# Designing a minibinder for a DUF1653 domain-containing protein

The target is a DUF1653 domain-containing protein from Cytophagales. Its binding site spans several strands, neighbouring loops and part of a helix, and mixes hydrophobic side chains with charged ones.

Target sequence: MNQKDYLVKATNNKDYNIRLCEILATGSETEACDKIYIIYKTPEGEYLKRVKHFHPMSGAPDVTYEIISSKEFAHYQQQKLI

The starting binder is a largely helical protein of 74 residues: SKRVQQVAFLMIEYGDGNDGIPPEQVIKALKKLPKSKRAELRKAFEKILRKVVRSAARYRSNYNTFEEKMKAVA

This is the structural model for those sequences.
Amino acid sequence: MNQKDYLVKATNNKDYNIRLCEILATGSETEACDKIYIIYKTPEGEYLKRVKHFHPMSGAPDVTYEIISSKEFAHYQQQKLI
Amino acid sequence: SKRVQQVAFLMIEYGDGNDGIPPEQVIKALKKLPKSKRAELRKAFEKILRKVVRSAARYRSNYNTFEEKMKAVA
Repeated sequence: MNQKDYLVKATNNKDYNIRLCEILATGSETEACDKIYIIYKTPEGEYLKRVKHFHPMSGAPDVTYEIISSKEFAHYQQQKLI
Repeated sequence: SKRVQQVAFLMIEYGDGNDGIPPEQVIKALKKLPKSKRAELRKAFEKILRKVVRSAARYRSNYNTFEEKMKAVA
């Protein structure tokens, strides 16, 4: 049995299998690179944004998953990496 | 370049090992880069890693994972 779990729960309470998703973009929300995002395209055509927040004083980063609109995704595509 | 930066960020995310990034997607992204861009990728990865990781042990672990993947696509 595969111990790795690719099922993730987004803030809308739905589960997504990120193994079935396509990675569309990666980057940082901040110049410090302490909030790193990945944007996936789900099999149903949604945009799923993963943000990993690295806290300098903690041992483990926080990870969240959120569905974003196509307008929000276009904004990230126009954004320069910080 | 933007693609090099995006791959560097992906490698940072993968280097924590348990974040649910499928290994085949990492390999695919690395194979899309021309081999001539690998020095630039390493430089970008190291720069980002120094910003996000404060412990020598975590730095070494992430760097070793990066080197393993670079060898896998060599």

All structures and binding outcomes here are computed predictions, not measurements. Each step makes one or two swaps in the working design, the best binder so far, and is compared with it.

## F9A + G17Q

The binder's Phe9, in its first helix, lies against the target's Gly27, Ser28, Cys33 and Ile36, while its loop residue Gly17 has no stable partner. Swapping them for alanine and glutamine is predicted to diminish binding, and the variant cannot be placed reliably on the target. Losing the aromatic ring is a plausible cause, though the glutamine may also contribute.

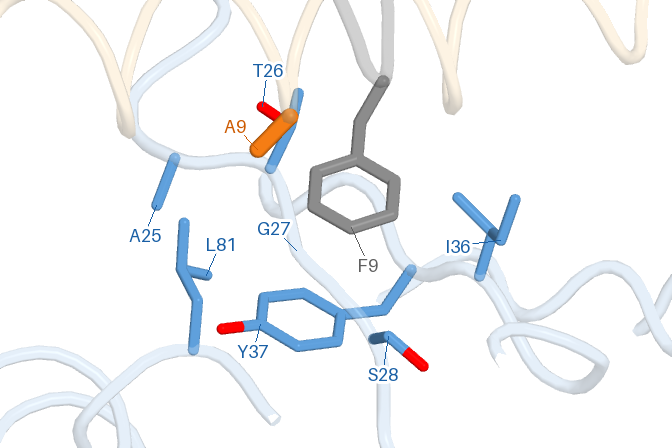
F9A overlaid on the earlier pose near target Gly27, Ser28 and Ile36, with the old side chain gray, the new one orange and target residues blue. Only one of the repeated predictions is pictured each time, with dashes for its possible hydrogen bonds; a bond that most other predictions lack is treated as absent in the text.

## G20P

Binder Gly20 sits in the loop after the first helix, grazing the target's Tyr6 and Ile18. With proline here, predicted affinity increases greatly, and the variant becomes the working design. The proline's own contacts remain faint, but binder Leu10 now reaches target Ile23 and Ile38. Proline restricts the backbone, so it may hold the loop in a shape that seats the helix better.

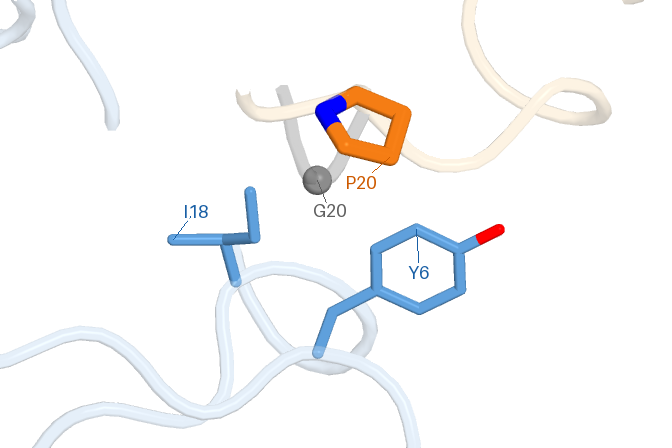
G20P beside target Tyr6 and Ile18.

## P22F

In the same binder loop, Pro22 rests against the target's Tyr6, Ile18 and Arg19. Phenylalanine is predicted to be severely damaging. It keeps Tyr6 and Arg19 but loses Ile18, and the binder shifts, taking its Leu10 away from target Ile23 and Ile38. The larger ring probably fits poorly where a compact, rigid one sat.

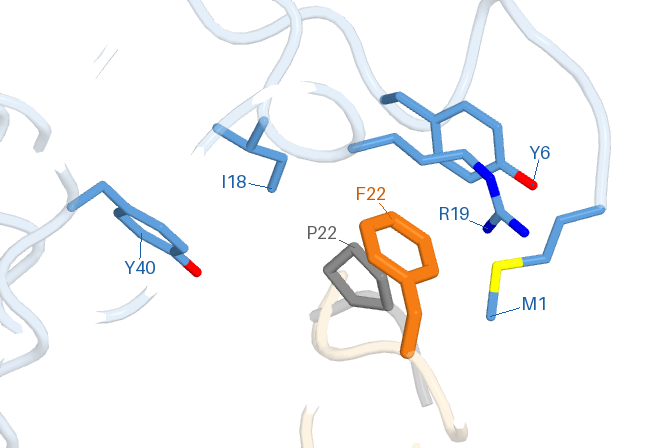
P22F near target Tyr6, Ile18 and Arg19.

## S1G + I21M

The binder's terminal Ser1 only brushes target Leu81, whereas its loop residue Ile21 contacts target Ile38 and Arg50. Predicted affinity decreases when they become glycine and methionine. The glycine has no lasting contact, and the methionine retains only Ile38. A flexible chain may fill this space less well than branched isoleucine, but the two swaps are not separated.

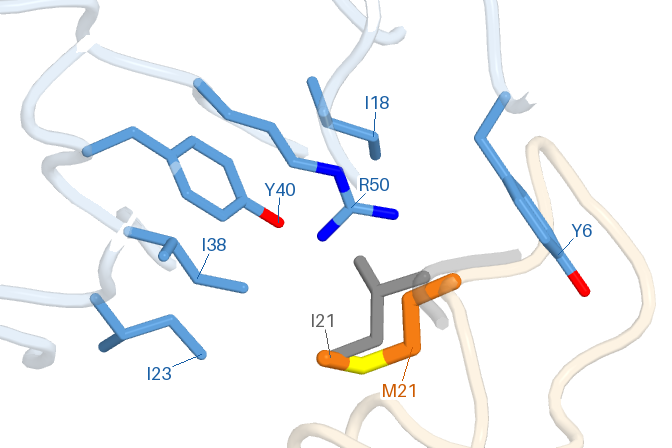
I21M near target Ile38 and Arg50.

## V52G

Val52, in the binder's third helix, touches the target's Cys33 and Phe54. Removing its side chain is predicted to be tolerated, with no clear gain, so the working design keeps valine. Glycine makes only a glancing contact with target Ala32, suggesting that the valine's packing is dispensable.

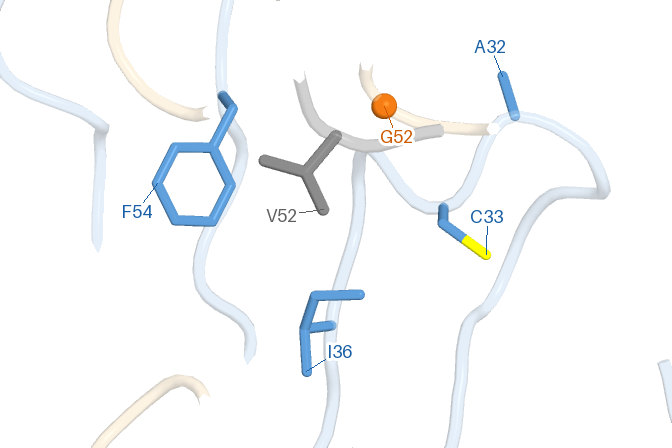
V52G near target Ala32, Cys33 and Phe54.

## P23V + R58E

Binder Pro23, in the second helix, lightly touches target Tyr6, and binder Arg58, in the fourth, lies against target Met57 and Ser58. Valine and glutamate at these positions are predicted to diminish binding. The valine still grazes Tyr6, but the glutamate finds no steady partner, and binder Phe9 and Leu10 lose target Thr26. Either the lost arginine contacts or a looser backbone could be responsible.

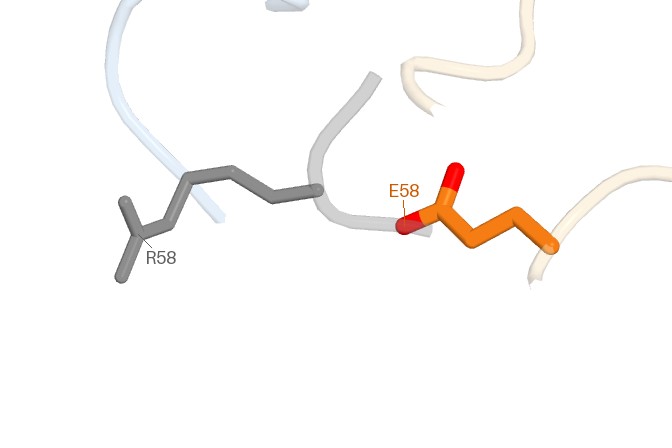
R58E, with the old binder overlaid on the new pose and no target residue close enough to draw.

## F9L + L10E

These first-helix neighbours cover adjoining patches of the target: Phe9 spans Thr26 to Ser28, Cys33 and Ile36, and Leu10 meets Ile23, Thr26 and Ile38. Predicted affinity decreases sharply with leucine and glutamate in their place, and no dependable binding arrangement emerges. Shrinking one hydrophobic side chain while charging the next probably disrupts the centre of the interface.

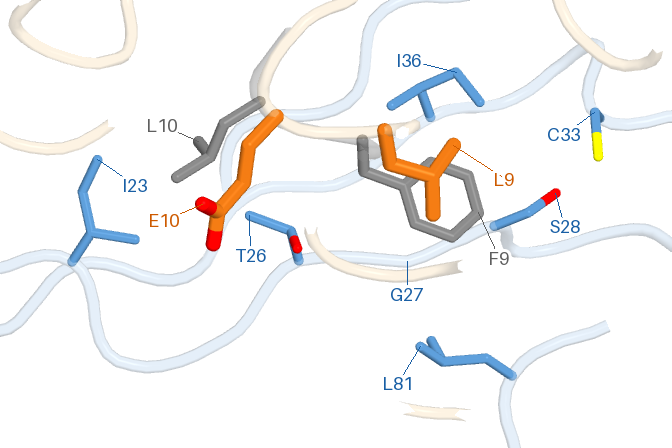
F9L + L10E near target Ile23, Thr26, Gly27 and Ile36.

## I48L

Ile48, in the binder's third helix, contacts the target's Cys33. Its isomer leucine is predicted to diminish binding greatly. Leucine still reaches Cys33, but binder Val52 loses that residue, Ser55 loses its hydrogen bond to the backbone of target Ala32, and Ala56 leaves target Phe54. The different branching may displace this stretch of the binder, showing how a conservative swap can act at a distance.

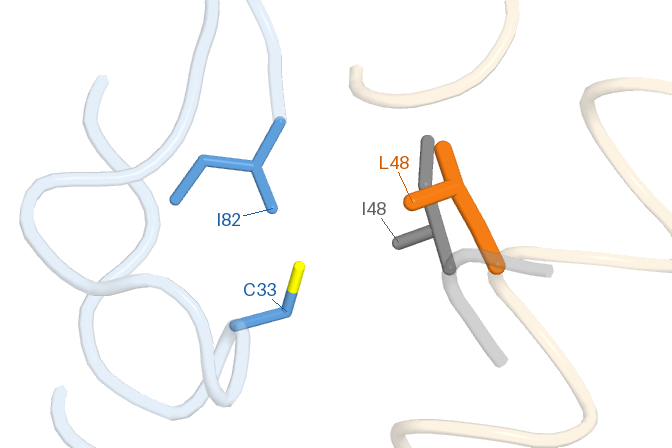
I48L near target Cys33 and Ile82.

## K2S + E13A

Near the binder's start, Lys2 hydrogen-bonds to the backbone of target Gln77 and touches target Leu81. Glu13, in the first helix, forms salt bridges with target Arg50 and Lys52. Replacing them with serine and alanine is predicted to boost binding, and both swaps enter the working design.

Ser2 has no persistent contact. Ala13 meets target Ile38 and makes a backbone hydrogen bond to Lys52, while binder Ile12 gains target Phe54. A smaller residue may let the helix settle closer, outweighing the lost salt bridges, although neither swap is tested alone.

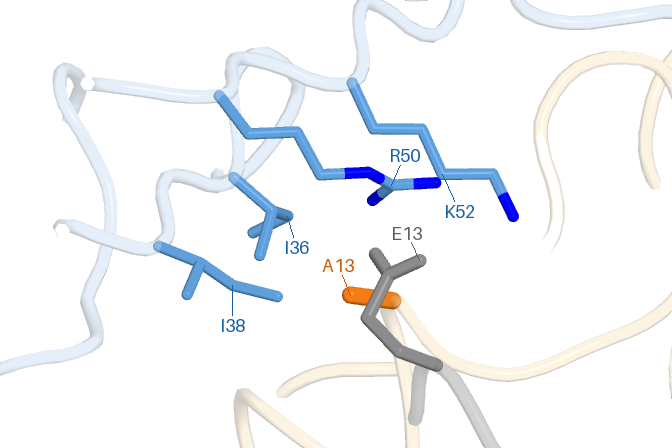
E13A near target Ile38, Arg50 and Lys52.

## V53A + R60K

Neither the binder's loop residue Val53 nor its fourth-helix Arg60 steadily touches the target. With alanine and lysine, predicted affinity is essentially unchanged, and the working design stays as it is. Ala53 remains unengaged, and Lys60 gains a hydrogen bond between its backbone and that of target Gly59, apparently worth little.

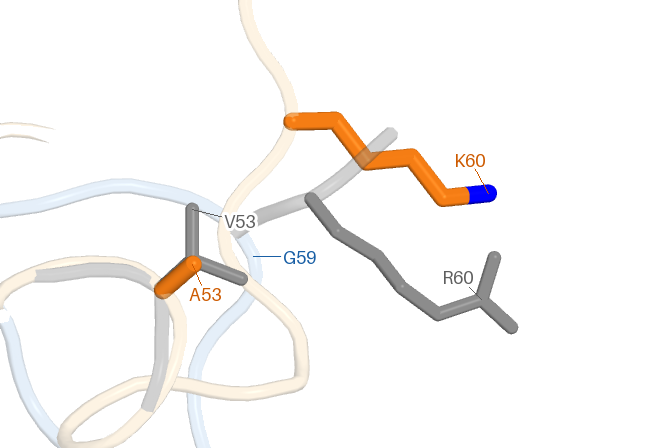
R60K + V53A near target Gly59, with the old binder overlaid on the new pose.

## L10N

Binder Leu10 nestles against the target's Ile23 and Ile38. Asparagine is predicted to be highly damaging. It only skims target Thr26, the binder moves, and binder Asp19 loses its hydrogen bonds to target Arg50 and Tyr65. This single swap suggests that the isoleucine patch needs a hydrophobic partner, since it offers an amide nothing to bond with.

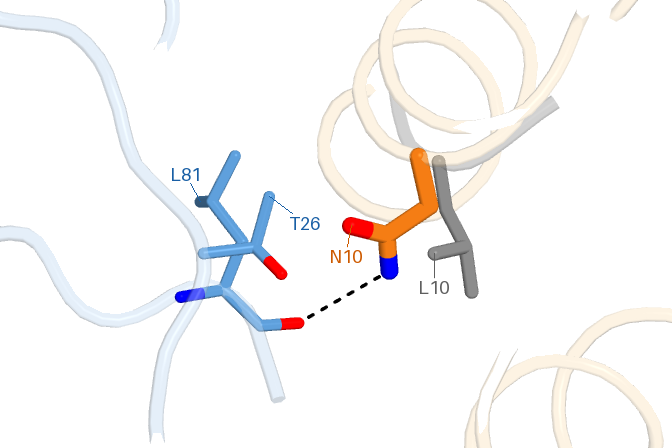
L10N near target Thr26 and Leu81, with the old binder overlaid on the new pose.

## F9Q

The binder's Phe9 now covers target Thr26, Gly27, Ser28 and Ile36. Predicted affinity decreases with glutamine, which retains only Gly27. Because glycine has no side chain, it leaves a flat stretch of strand exposed, and an aromatic ring probably covers that surface better than a narrow polar chain.

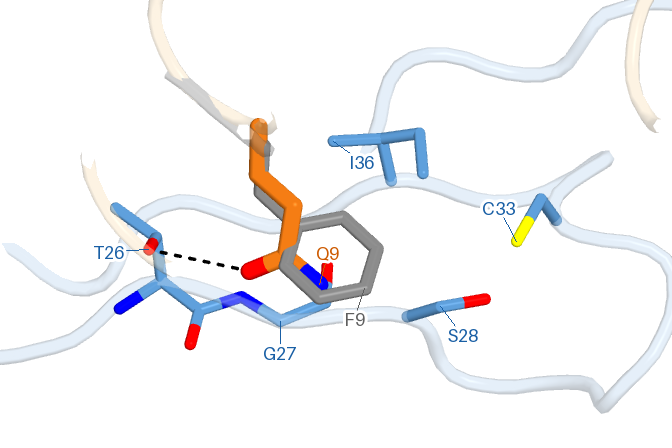
F9Q near target Thr26, Gly27, Ser28 and Ile36.

## A13V

Binder Ala13 touches target Ile38 and hydrogen-bonds through its backbone to target Lys52. Valine is predicted to be tolerated without improving matters, so alanine stays. The valine contacts target Ile36 and Lys52, and binder Asp16 regains a salt bridge to Lys52, but binder Ile12 loses target Phe54. These gains and losses seem to cancel.

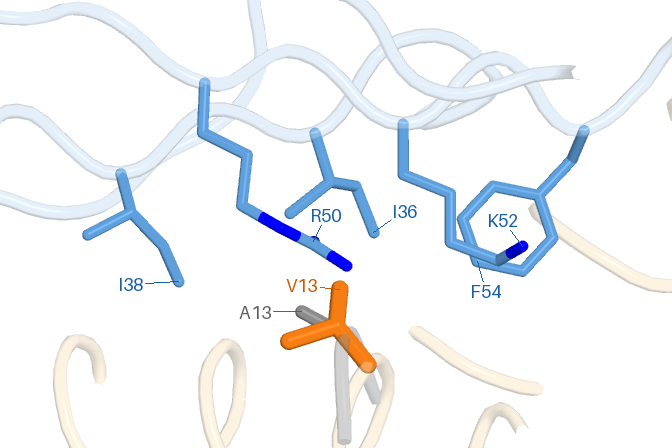
A13V near target Ile36, Ile38 and Lys52.

## A13G + D19I

Here Ala13, beside target Ile38, becomes glycine, and the binder's loop residue Asp19 becomes isoleucine. The aspartate contacts target Val63 and Tyr65, hydrogen-bonding to Tyr65 and, through its backbone, to Arg50. The pair is predicted to diminish binding. Both positions keep their backbone hydrogen bonds, but the glycine loses Ile38 and the isoleucine loses Tyr65. Either loss could matter, as could glycine's tendency to weaken a helix.

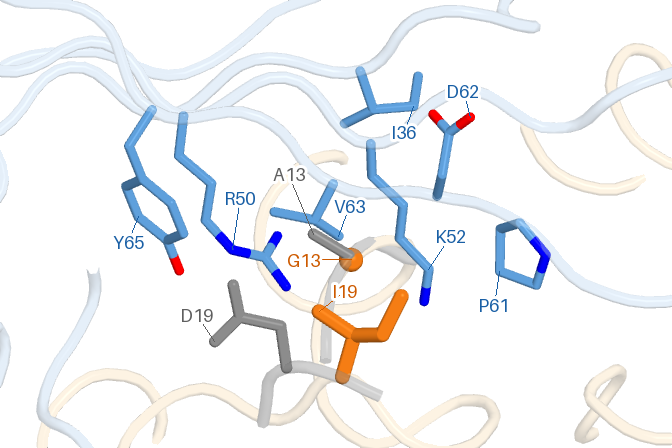
D19I + A13G near target Arg50, Lys52, Val63 and Tyr65.

## E24I + Y59W

Glu24, in the binder's second helix, forms a salt bridge with target Arg19, while Tyr59, in the fourth, grazes target Ser58 and Gly59. Introducing isoleucine and tryptophan is predicted to be damaging. The tryptophan spreads over target Phe54, Gly59, Ala60 and Pro61, but the isoleucine hardly reaches Arg19, and binder Asp19 loses target Arg50, Val63 and Tyr65. The added packing apparently fails to repay these losses.

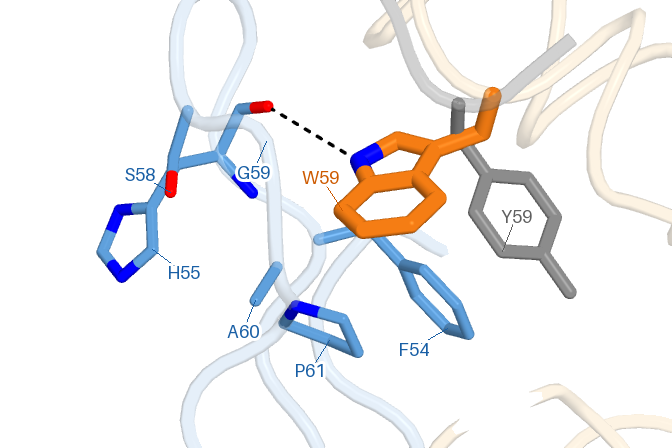
Y59W near target Phe54, Gly59, Ala60 and Pro61.

## V52D + S55T

Binder Val52 lies against target Cys33 and Phe54, and Ser55, in the following loop, hydrogen-bonds to the backbone of target Ala32. Aspartate and threonine are predicted to diminish binding. Both make only faint contacts: Asp52 with target Ala32 and Asp34, and Thr55 with target His55 and Pro56. Since glycine is tolerated at position 52, lost valine packing is an unlikely explanation. Repulsion from Asp34 or the missing serine hydrogen bond is more plausible.

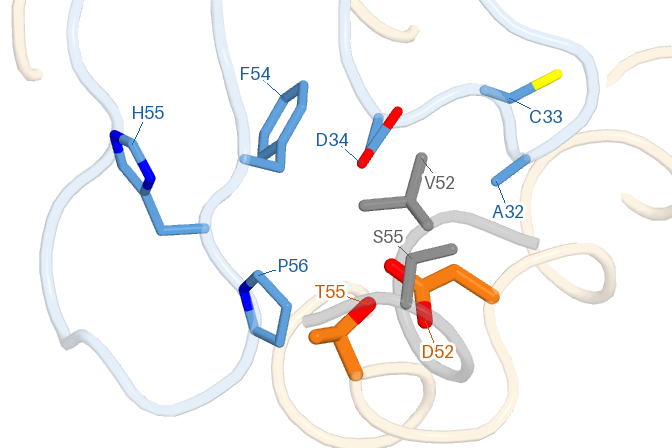
V52D + S55T near target Ala32, Asp34, His55 and Pro56.

## V7I + A56P

Val7, in the binder's first helix, has no regular target contact, and Ala56, in its fourth, touches target Phe54. Isoleucine and proline are predicted to be advantageous, and both join the working design. Neither holds a steady contact, though binder Arg54 gains target Pro56 while hydrogen bonds to target Ala32 and Tyr65 disappear. The contacts do not explain the gain, which may come from the binder's own packing or rigidity.

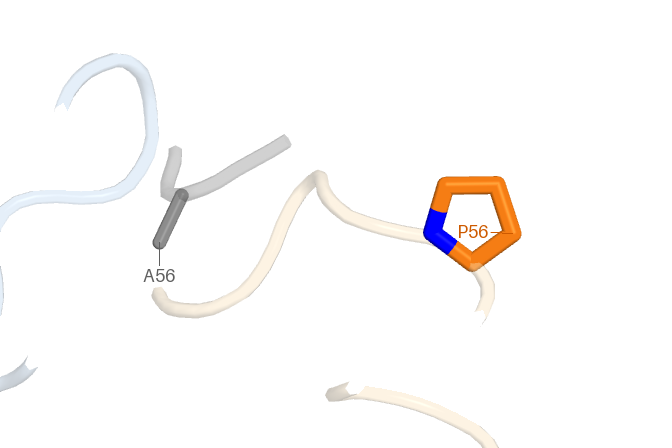
A56P, with the old binder overlaid on the new pose and no target residue close enough to draw.

## L10Q + R54K

Binder Leu10 still contacts target Ile23 and Ile38, and the binder's loop residue Arg54 lies along target Pro56 and Met57. With glutamine and lysine, predicted affinity decreases steeply. The glutamine leaves the isoleucines for target Thr26, and the lysine only grazes the arginine's former partners. The resemblance to L10N points to position 10, although R54K may add to the cost.

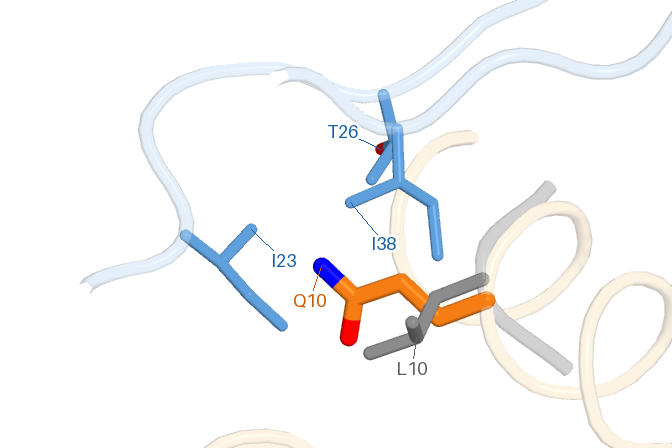
L10Q near target Ile23, Thr26 and Ile38.

## What the target wants from a binder

The best design carries K2S + V7I + E13A + G20P + A56P. It is predicted to bind far better than the start, with a confidently modelled interface.

Final sequence: SSRVQQIAFLMIAYGDGNDPIPPEQVIKALKKLPKSKRAELRKAFEKILRKVVRSPARYRSNYNTFEEKMKAVA

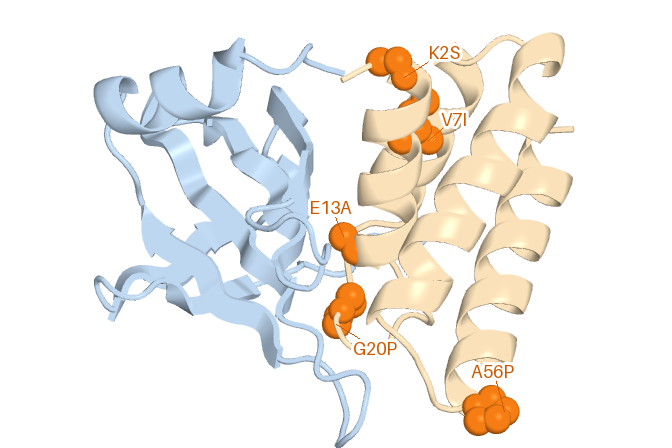
The final complex, with the target pale blue, the binder pale orange and side chains that differ from the start as orange spheres.

The predictions favor a hydrophobic first helix laid against the target's strands: an aromatic ring at binder position 9 over target Thr26 to Ser28 and Ile36, and leucine at 10 against target Ile23 and Ile38. Position 13 suits a small nonpolar residue, alanine or valine, and does not need a salt bridge.

In the following binder loop, they favor proline at 20 and 22, near target Tyr6. Binder Ile48 is best left against target Cys33. On weaker evidence from paired swaps, so are binder Asp19 near target Lys52, Ile21 against Arg50, and Glu24 opposite Arg19.

The predictions argue against polar side chains at binder positions 9 and 10, a bulky ring at 22, leucine at 48 and, less certainly, a negative charge at 52. Overall, they favor preserving the hydrophobic contacts and a backbone that holds them in place over simply adding more contacts.